# Designing a nanobody against an Arsukibacterium TNT domain protein

The target is a TNT domain-containing protein from Arsukibacterium sp. MJ3, and the sequence used may represent just one domain.

Target sequence: MKLGKQTSKRLTRKVDDVVWPPNRGFDGDSVPASLIPGAKIDRFGSPHGTFVSPDGTPFSARSLPASSANKPLNTYVVVKPIQVEAGNAAPWFNQPGGGIQFELPKTVQELVDSGHLK

The site is built mostly from strands, including target residues Val31 to Leu35, Ala86 to Asn88, Ile100 and Phe102, with loop residues such as Asp27 and Ile36 alongside. The binder is a 123-residue nanobody that approaches with its CDR2 and CDR3 loops.

Starting nanobody: QVQLVESGGGLVQAGGSLRLSCAASGFTISTYNMGWYRQAPGKEREFVAAIDSGAIITYYADSVKGRFTISRDNAKNTVYLQMNSLKPEDTAVYYCAVLRKTNRIFDLLADYWGQGTQVTVSS

Computed backbone of the complex, before any changes:
Amino acid sequence: MKLGKQTSKRLTRKVDDVVWPPNRGFDGDSVPASLIPGAKIDRFGSPHGTFVSPDGTPFSARSLPASSANKPLNTYVVVKPIQVEAGNAAPWFNQPGGGIQFELPKTVQELVDSGHLK
Amino acid sequence: QVQLVESGGGLVQAGGSLRLSCAASGFTISTYNMGWYRQAPGKEREFVAAIDSGAIITYYADSVKGRFTISRDNAKNTVYLQMNSLKPEDTAVYYCAVLRKTNRIFDLLADYWGQGTQVTVSS
């Protein structure tokens, strides 16, 4: 009798429920602005997000989850003008915030693919 | 002593272009957001354009978007306004300004501005 199917163990992970700040993380109002070609911006981690900061913004000023500090800090250069929402990061994740943040109209990767960022 | 000196104004035909310069002396503009304002006869001074200290972002009044470009050269301690596709309603005295330092992105209150330069656009 040889009726063995080996089933691989499922890896289960707890889904961590992150409580994200309201107002897309802005402290008060944001303003429509244009990123200038040559400007340097950066982001911790994946290029699949829409939020960036001026290059070198301190981590604590970004109001990111503490785990984000373990991710690579990726720097991009603006090649063509990009219309953004600009404002200050609200305090969140037990971080003071107050750094400038830009909400991009598309993900970083999409803007790289379109030649607006490199 | 702190001084902002605007130059490059003059008379130009509608559709033409002018480039304004604002030379700063007595202080370094590199840590300040800078702007341009204008005042037509009988009107209040109005905001035109702003650029942040790091030359990362710009912000424009709706009436000038797509026609005017603000820029800065911190090494020359100078701010510029390139004005294209000029219209008679752009006729005004143009003022360079130091914007108030705050922890907010673009506070458009001017702390100091120069004597201004006249721009006259004929039809």
């Amino acid at each position: 009798m040889k009726l063995g199917k080996q089933t691989s163990k499922r890896l289960t992970r707890k889904v961590d429920d992150v409580v994200w700040p309201p107002n897309r993380g802005f402290d008060g109002d944001s303003v429509p602005a244009s990123l200038i070609p040559g400007a340097k911006i950066d982001r911790f981690g994946s290029p699949h997000g829409t939020f960036v900061s001026p290059d070198g913004t301190p981590f604590s000023a970004r109001s990111l989850p503490a785990s984000s500090a373990n991710k690579p800090l990726n720097t991009y250069v603006v090649v063509k003008p990009i219309q953004v929402e600009a404002g200050n990061a609200a305090p969140w994740f037990n971080q003071p915030g107050g750094g400038i943040q830009f909400e991009l109209p598309k993900t970083v990767q999409e803007l790289v693919d379109s030649g607006h960022l490199k | 002593q702190v001084q902002l000196v605007e130059s490059g104004g003059g008379l130009v035909q509608a559709g033409g272009s002018l480039r304004l310069s604002c030379a700063a002396s007595g202080f370094t503009i590199s840590t300040y957001n800078m702007g341009w304002y204008r005042q037509a006869p009988g009107k209040e001074r109005e905001f035109v354009a702003a650029i942040d200290s790091g030359a990362i972002i710009t912000y424009y009044a709706d009436s000038v978007k797509g026609r005017f470009t603000i820029s800065r050269d911190n090494a020359k301690n100078t701010v510029y306004l390139q004005m294209n596709s000029l219209k008679p309603e752009d006729t005004a005295v143009y003022y360079c300004a130091v914007l108030r330092k705050t922890n907010r992105i673009f506070d458009l209150l001017a702390d100091y501005w120069g004597q201004g330069t006249q721009v006259t656009v004929s039809s």

Residues are numbered sequentially along each chain, without an antibody numbering scheme. All structures and outcomes here are computed predictions, not measurements. Each variant is made from the running best, initially the starting nanobody, and compared with it.

## 1. Position 55

What happens when the binder's CDR2 is edited from alanine 55 to glycine?

The variant comes out behind in the prediction. Ala55 grazes target Ile36 and Ala39, while glycine keeps only the light contact with Ile36, and binder Tyr59 loses its packing against target Pro32. Removing the methyl group may leave the loop too flexible.

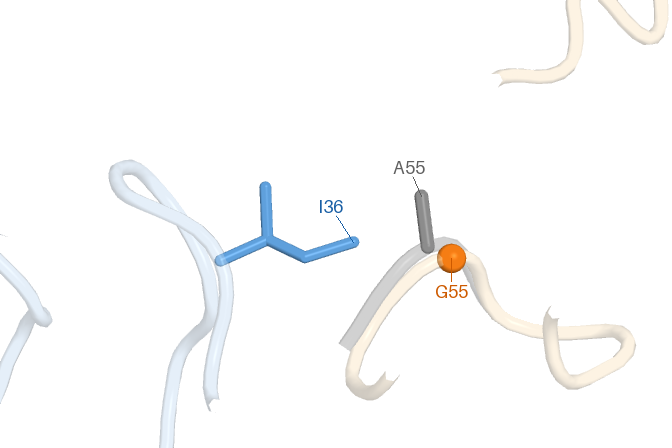
Alanine 55 to glycine near target Ile36, with the old side chain gray, the new one orange and target residues blue. Throughout, dashed lines are the polar contacts of just the one model drawn; some don't hold up in repeat predictions, and the text doesn't count them.

## 2. Position 105

How does isoleucine 105 to lysine, in CDR3, fare?

It falls behind, and the binder can no longer be placed with confidence. Ile105 rests against target Ala86, Gly87 and Ile100, and its backbone hydrogen-bonds to target Asn88. A charged side chain probably suits this largely nonpolar patch poorly.

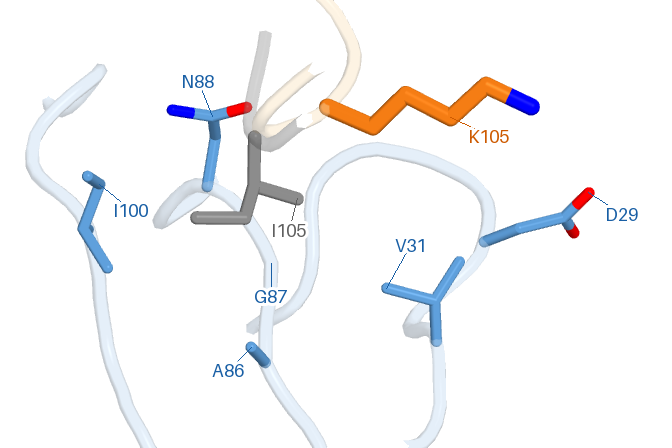
Isoleucine 105 to lysine, with target Ala86, Gly87, Asn88 and Ile100.

## 3. Position 56

What follows from isoleucine 56 to asparagine in CDR2?

The prediction puts this variant far behind, with no reliable binding arrangement. Ile56 forms a backbone-to-backbone hydrogen bond with target Ile36 and nestles against target Ala39, Pro54 and Phe102. Asparagine is similar in size, but its amide would likely give up water there without finding a polar partner.

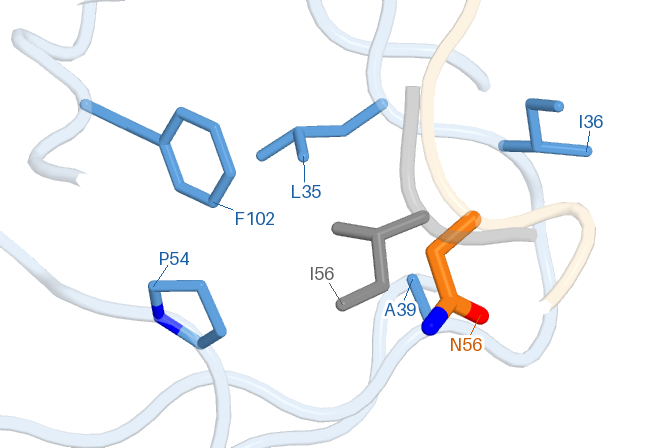
Isoleucine 56 to asparagine, with target Ile36, Ala39, Pro54 and Phe102.

## 4. Positions 103 and 105

What is the effect of asparagine 103 to arginine together with isoleucine 105 to valine?

The pair comes out about level, so the running best stays. Both CDR3 positions keep their backbone hydrogen bonds to target Asn88. Valine still lies against target Ala86 and Gly87 but no longer reaches Ile100. A smaller branched, nonpolar residue seems acceptable, at least alongside Arg103.

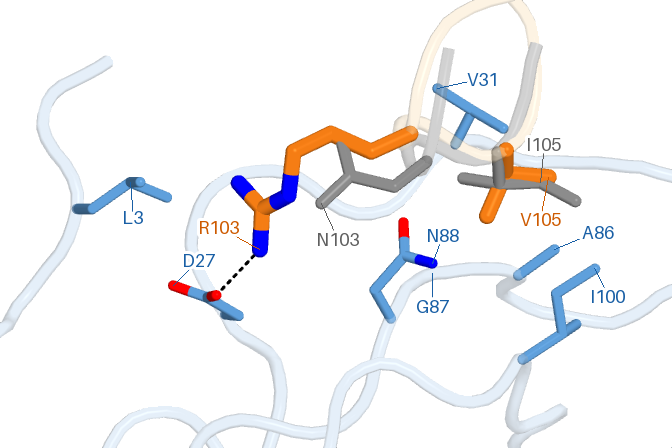
Asparagine 103 to arginine and isoleucine 105 to valine, with target Asp27, Ala86, Gly87, Asn88 and Ile100.

## 5. Positions 55 and 104

How does the binder respond to alanine 55 to glycine plus arginine 104 to serine?

It drops far behind, and its position on the target becomes uncertain. Arg104 hydrogen-bonds to the backbone of target Asp27 and leans on target Asn88, contacts that serine is probably too short to make. Gly55 alone is already unfavorable, so the steeper fall suggests that losing the arginine adds to the damage.

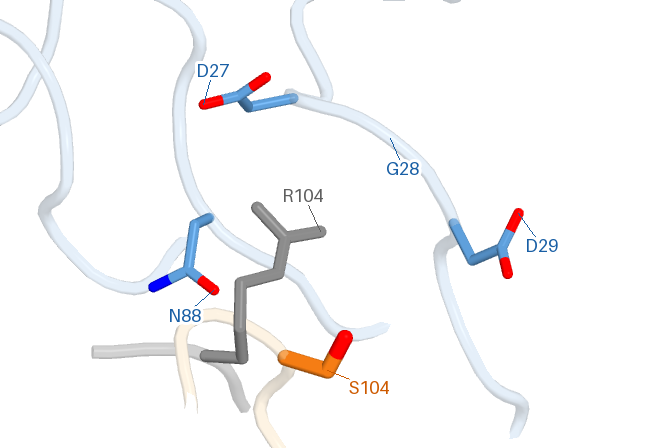
Arginine 104 to serine, with target Asp27, Gly28, Asp29 and Asn88.

## 6. Position 57

Where does isoleucine 57 to glycine leave the design?

It lands far behind in the prediction, which finds no dependable placement for it. Binder Ile57 covers target Ala33, Ser34, Leu35 and Phe102. Glycine has no side chain to fill that space and may also loosen the backbone between binder residues 56 and 58, which both hydrogen-bond to the target.

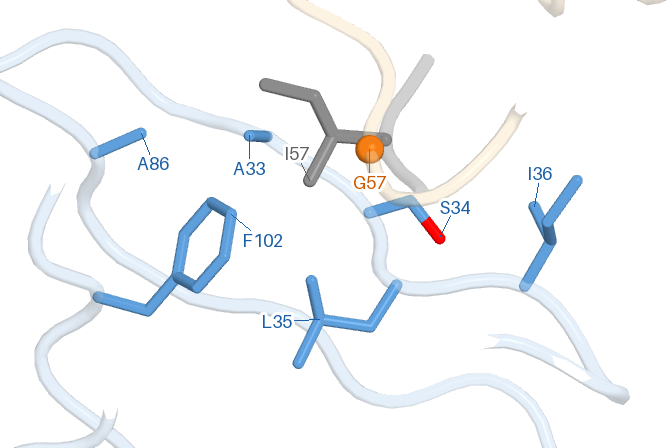
Isoleucine 57 to glycine, with target Ala33, Ser34, Leu35 and Phe102.

## 7. Position 103

What does asparagine 103 to arginine do on its own?

The result is essentially a tie, and the edit is not kept. Arginine preserves the backbone hydrogen bond to target Asn88 and adds a salt bridge with target Asp27, while binder Ile105 loses contact with target Gly87. The new charge pair may be too exposed to water to add much.

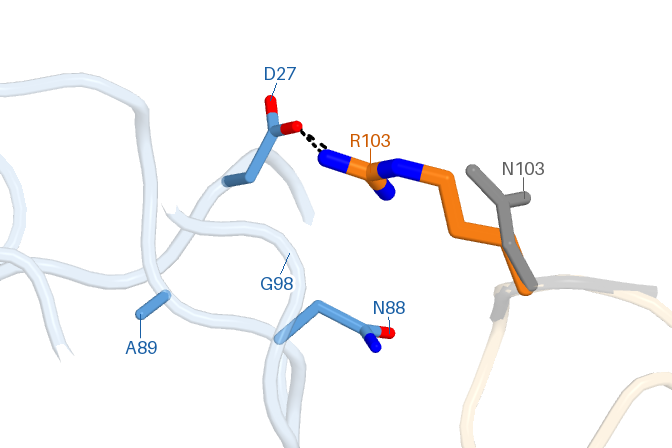
Asparagine 103 to arginine, with target Asp27 and Asn88.

## 8. Positions 57 and 59

How do isoleucine 57 to arginine and tyrosine 59 to histidine fare together?

They come out far behind, without a trustworthy model of the complex. Arginine brings a charge to the mostly nonpolar surface around target Leu35 and Phe102, and histidine replaces the ring that sits against target Pro32. The charge is a plausible cause, but the two effects cannot be separated.

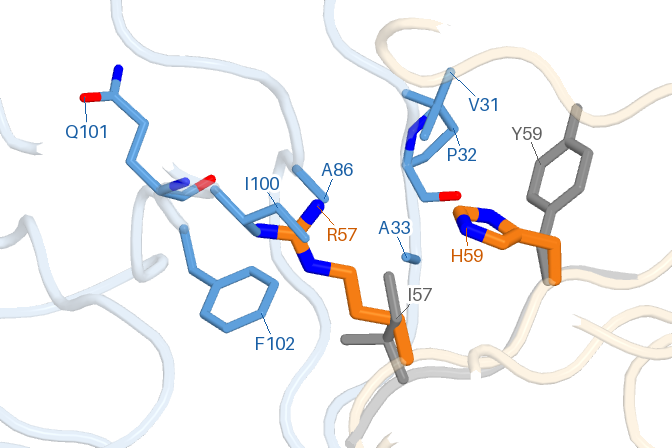
Isoleucine 57 to arginine and tyrosine 59 to histidine, laid onto the earlier design's pose, with target Pro32, Ala33, Ile100 and Phe102.

## 9. Positions 55 and 56

What comes of alanine 55 to valine with isoleucine 56 to leucine?

This variant draws roughly even and does not replace the running best. Like alanine, Val55 only brushes target Ile36 and Ala39. Leu56 keeps the backbone bond to Ile36 and the packing against target Ala39 and Pro54, though not Phe102. Compared with Asn56, this suggests that nonpolar character matters more than exact shape.

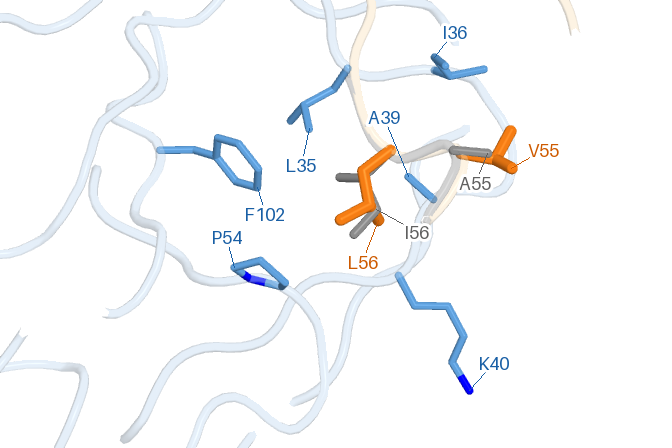
Alanine 55 to valine and isoleucine 56 to leucine, with target Ile36, Ala39, Pro54 and Phe102.

## 10. Position 103

What does the prediction make of asparagine 103 to glutamine?

It comes out neither ahead nor behind, and Asn103 stays. The backbone hydrogen bond to target Asn88 persists, although binder Tyr59 slips off target Pro32. Since asparagine, arginine and glutamine perform alike, this position appears to contribute mainly through its backbone.

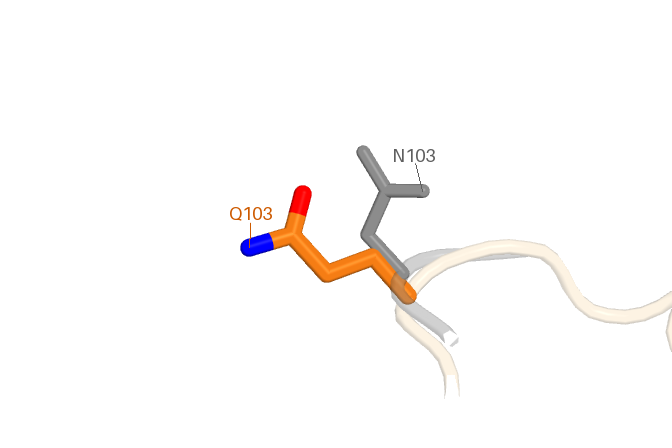
Asparagine 103 to glutamine, with no target residue close enough to be drawn.

## 11. Position 58

What happens with threonine 58 to tyrosine in CDR2?

The design falls far behind, and the prediction cannot settle on how it sits. Thr58 pairs its backbone with that of target Ser34 and tucks against target Ile36. A bulky ring may crowd this spot and push the backbones apart.

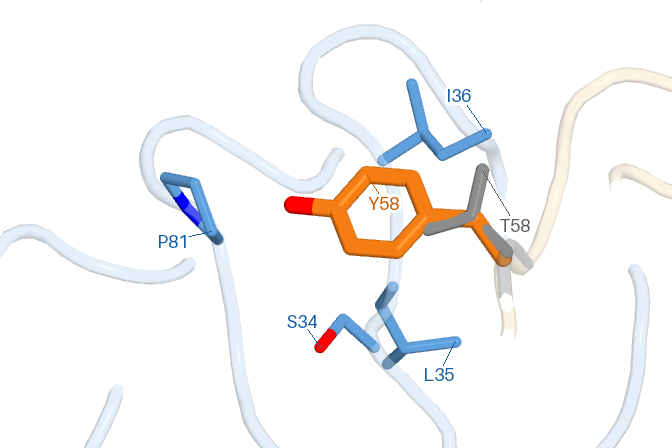
Threonine 58 to tyrosine, with target Ser34, Leu35, Ile36 and Pro81.

## 12. Position 59

How does tyrosine 59 to isoleucine compare?

It comes out ahead in the prediction and becomes the running best. Where tyrosine lies against target Pro32, isoleucine meets the neighboring Ala33. A compact, branched side chain may fit this strand more snugly, and branching next to the backbone generally favors an extended conformation.

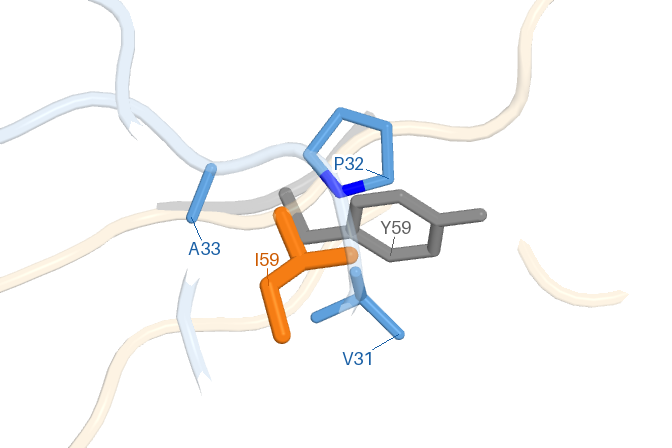
Tyrosine 59 to isoleucine, with target Val31, Pro32 and Ala33.

## 13. Position 57

With Ile59 in place, what does isoleucine 57 to tyrosine do?

The variant moves far ahead, and Tyr57 is carried forward. Tyrosine keeps contact with target Ala33 and Phe102, gives up Ser34 and Leu35, and reaches Ile100, which binder Ile105 stops touching. Binder Thr58 gains a hydrogen bond to the backbone of target Ser34, and binder Arg104 settles against target Asn88. The broad, uncharged ring probably fills the space beside Phe102 better than isoleucine.

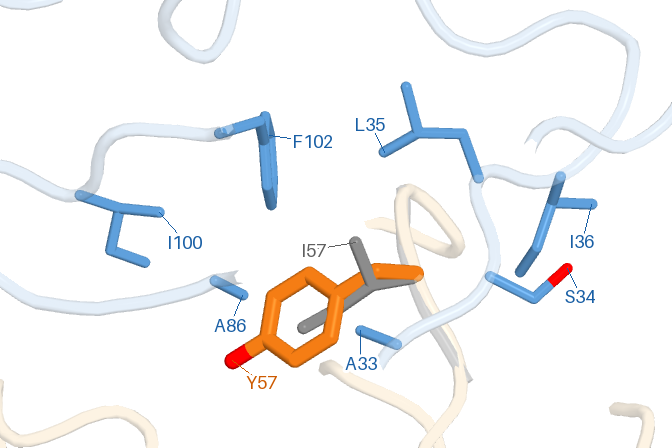
Isoleucine 57 to tyrosine, with target Ala33, Ser34, Leu35, Ile100 and Phe102.

## 14. Positions 105 and 106

What results from isoleucine 105 to lysine combined with phenylalanine 106 to glycine?

The combination ends up far behind. Lys105 loses the contacts with target Ala86, Gly87 and Asn88 and merely skims Asp29. Gly106 has no consistent contact, whereas phenylalanine grazes target Asp27, Asp29 and Val31. Binder Arg104 also loses its backbone bond to Asp27 and its packing against Asn88. CDR3 seems to be displaced, in keeping with the earlier lysine result, though glycine may contribute.

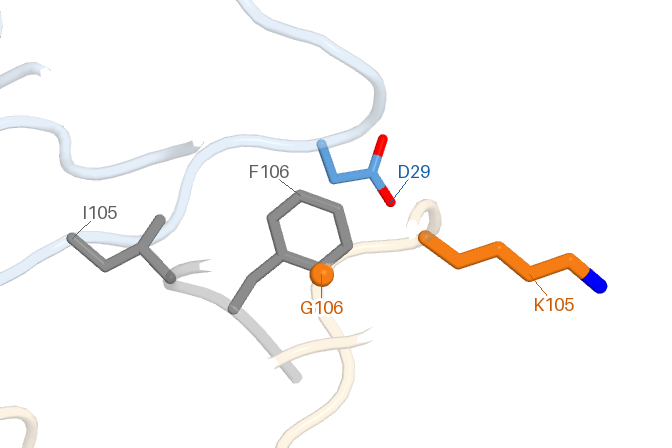
Isoleucine 105 to lysine and phenylalanine 106 to glycine near target Asp29, with the old binder laid onto the new pose.

## 15. Position 105

How does the design take isoleucine 105 to asparagine?

It trails far behind, with no convincing placement on the target. Isoleucine's contacts with target Ala86 and Gly87 are here left to a polar amide. Asparagine and lysine both do poorly while valine is tolerated, which points to a need for nonpolar packing beside the backbone bond to target Asn88.

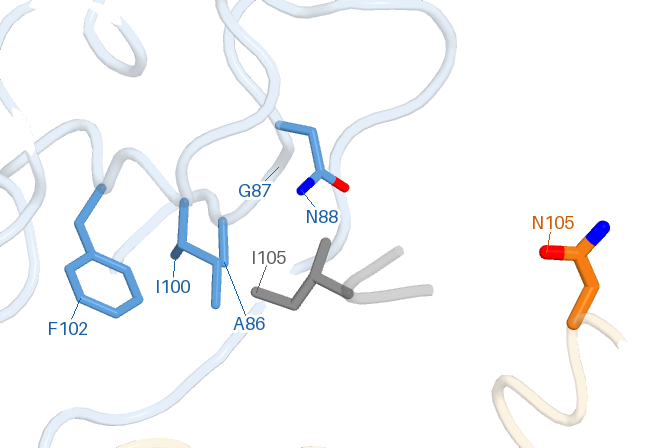
Isoleucine 105 to asparagine, laid onto the earlier design's pose, with target Ala86, Gly87 and Asn88.

## 16. Position 104

What is the effect of arginine 104 to serine alone?

The prediction places it behind the running best. In that design, Arg104 forms a salt bridge with target Asp27, hydrogen-bonds to its backbone and rests on target Asn88. Serine retains only a faint contact with Asn88, presumably because it lacks both the reach and the charge.

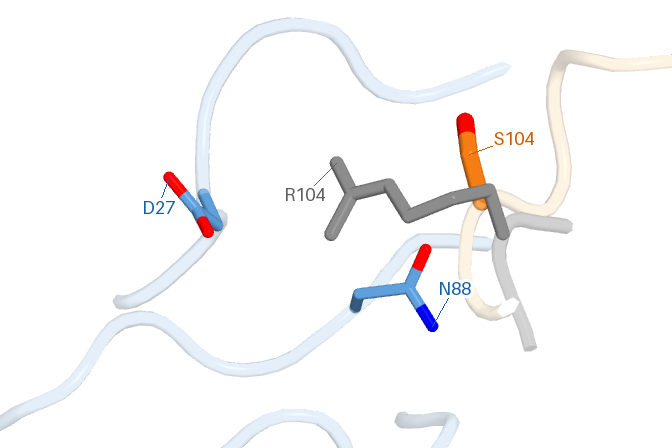
Arginine 104 to serine, with target Asp27 and Asn88.

## 17. Positions 55 and 106

What do alanine 55 to proline and phenylalanine 106 to serine do together?

They come out ahead, and both join the running best. Pro55 sits firmly against target Ile36, which alanine only grazes. Ser106 keeps a light contact with target Val31 and drops those with Asp27 and Asp29. Binder Ile105 regains target Ile100, while Thr58 loses its added bond to target Ser34. Proline may stiffen CDR2, and serine may suit the acidic loop better than a phenyl ring, but neither edit is tested alone.

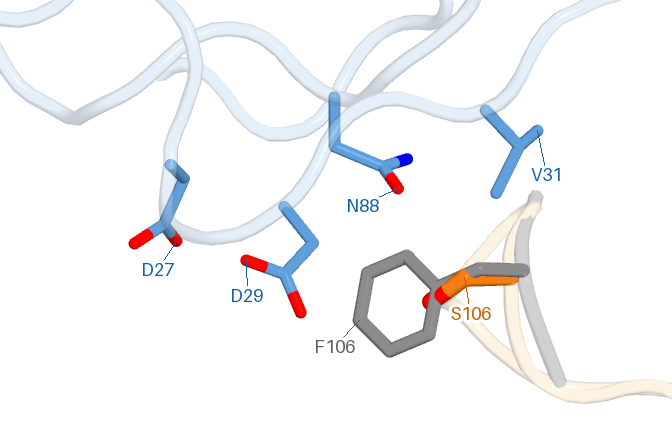
Phenylalanine 106 to serine, with target Asp27, Asp29, Val31 and Asn88.

## 18. Positions 57 and 104

What happens with tyrosine 57 to isoleucine plus arginine 104 to serine?

This variant finishes behind, so neither edit is kept. Ile57 touches target Ala33, Ser34, Leu35 and Phe102, whereas Tyr57 in the running best packs only against Phe102, and binder Ser106 moves closer to target Val31. Ser104 loses the bonds to target Asp27 and hardly meets Asn88. Earlier single edits favor both tyrosine and arginine, so each replacement probably costs something, despite isoleucine's wider contacts.

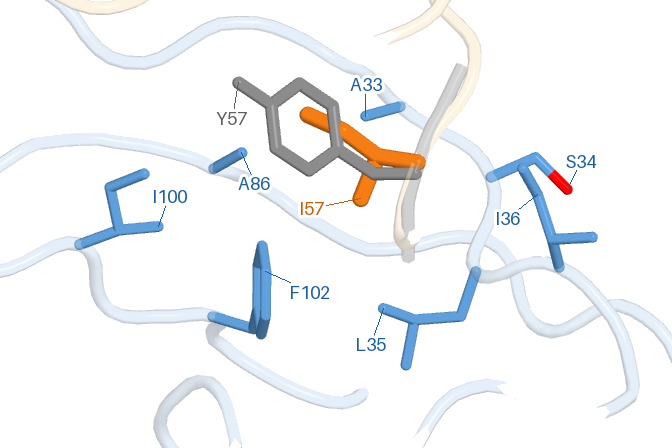
Tyrosine 57 to isoleucine, with target Ala33, Ser34, Leu35 and Phe102.

## The resulting design

The overall best is variant 17, which carries alanine 55 to proline, isoleucine 57 to tyrosine, tyrosine 59 to isoleucine and phenylalanine 106 to serine. It comes out far ahead of the starting nanobody in the prediction, and its interface is modelled with confidence.

Final nanobody: QVQLVESGGGLVQAGGSLRLSCAASGFTISTYNMGWYRQAPGKEREFVAAIDSGPIYTIYADSVKGRFTISRDNAKNTVYLQMNSLKPEDTAVYYCAVLRKTNRISDLLADYWGQGTQVTVSS

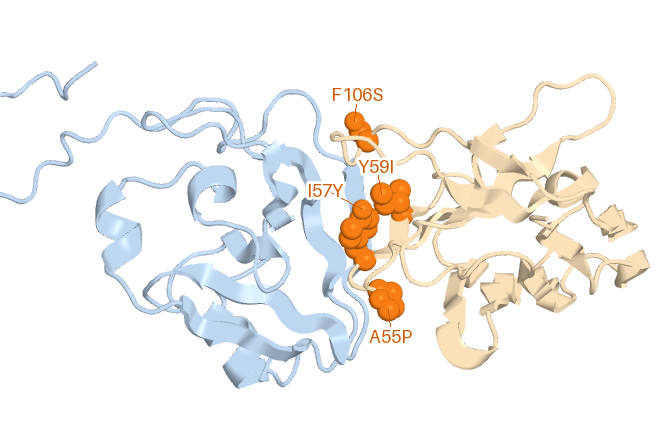
The whole final complex, with the target pale blue, the binder pale orange and the side chains that differ from the start as orange spheres.

## What this target wants from a binder

In CDR2, the predictions favor backbone pairing of binder residues 56 and 58 with target Ile36 and Ser34, surrounded by nonpolar packing. Position 56 suits isoleucine, or apparently leucine, against target Ala39 and Pro54. The preferred residues beside it are tyrosine at 57 against target Phe102, compact threonine at 58, and isoleucine at 59 against target Val31 and Ala33.

In CDR3, they favor arginine at 104 for target Asp27 and a branched, nonpolar residue at 105 for target Ala86, Gly87 and Ile100. The backbones of 103 and 105 bond to target Asn88, and 103 accepts several polar side chains. Pro55 and Ser106 are favored as a pair.

The predictions argue against glycine at 55 or 57, asparagine at 56, a bulky ring at 58, serine at 104, and polar or charged residues at 105. Arginine at 57 is also suspect, though it is tested only alongside another edit.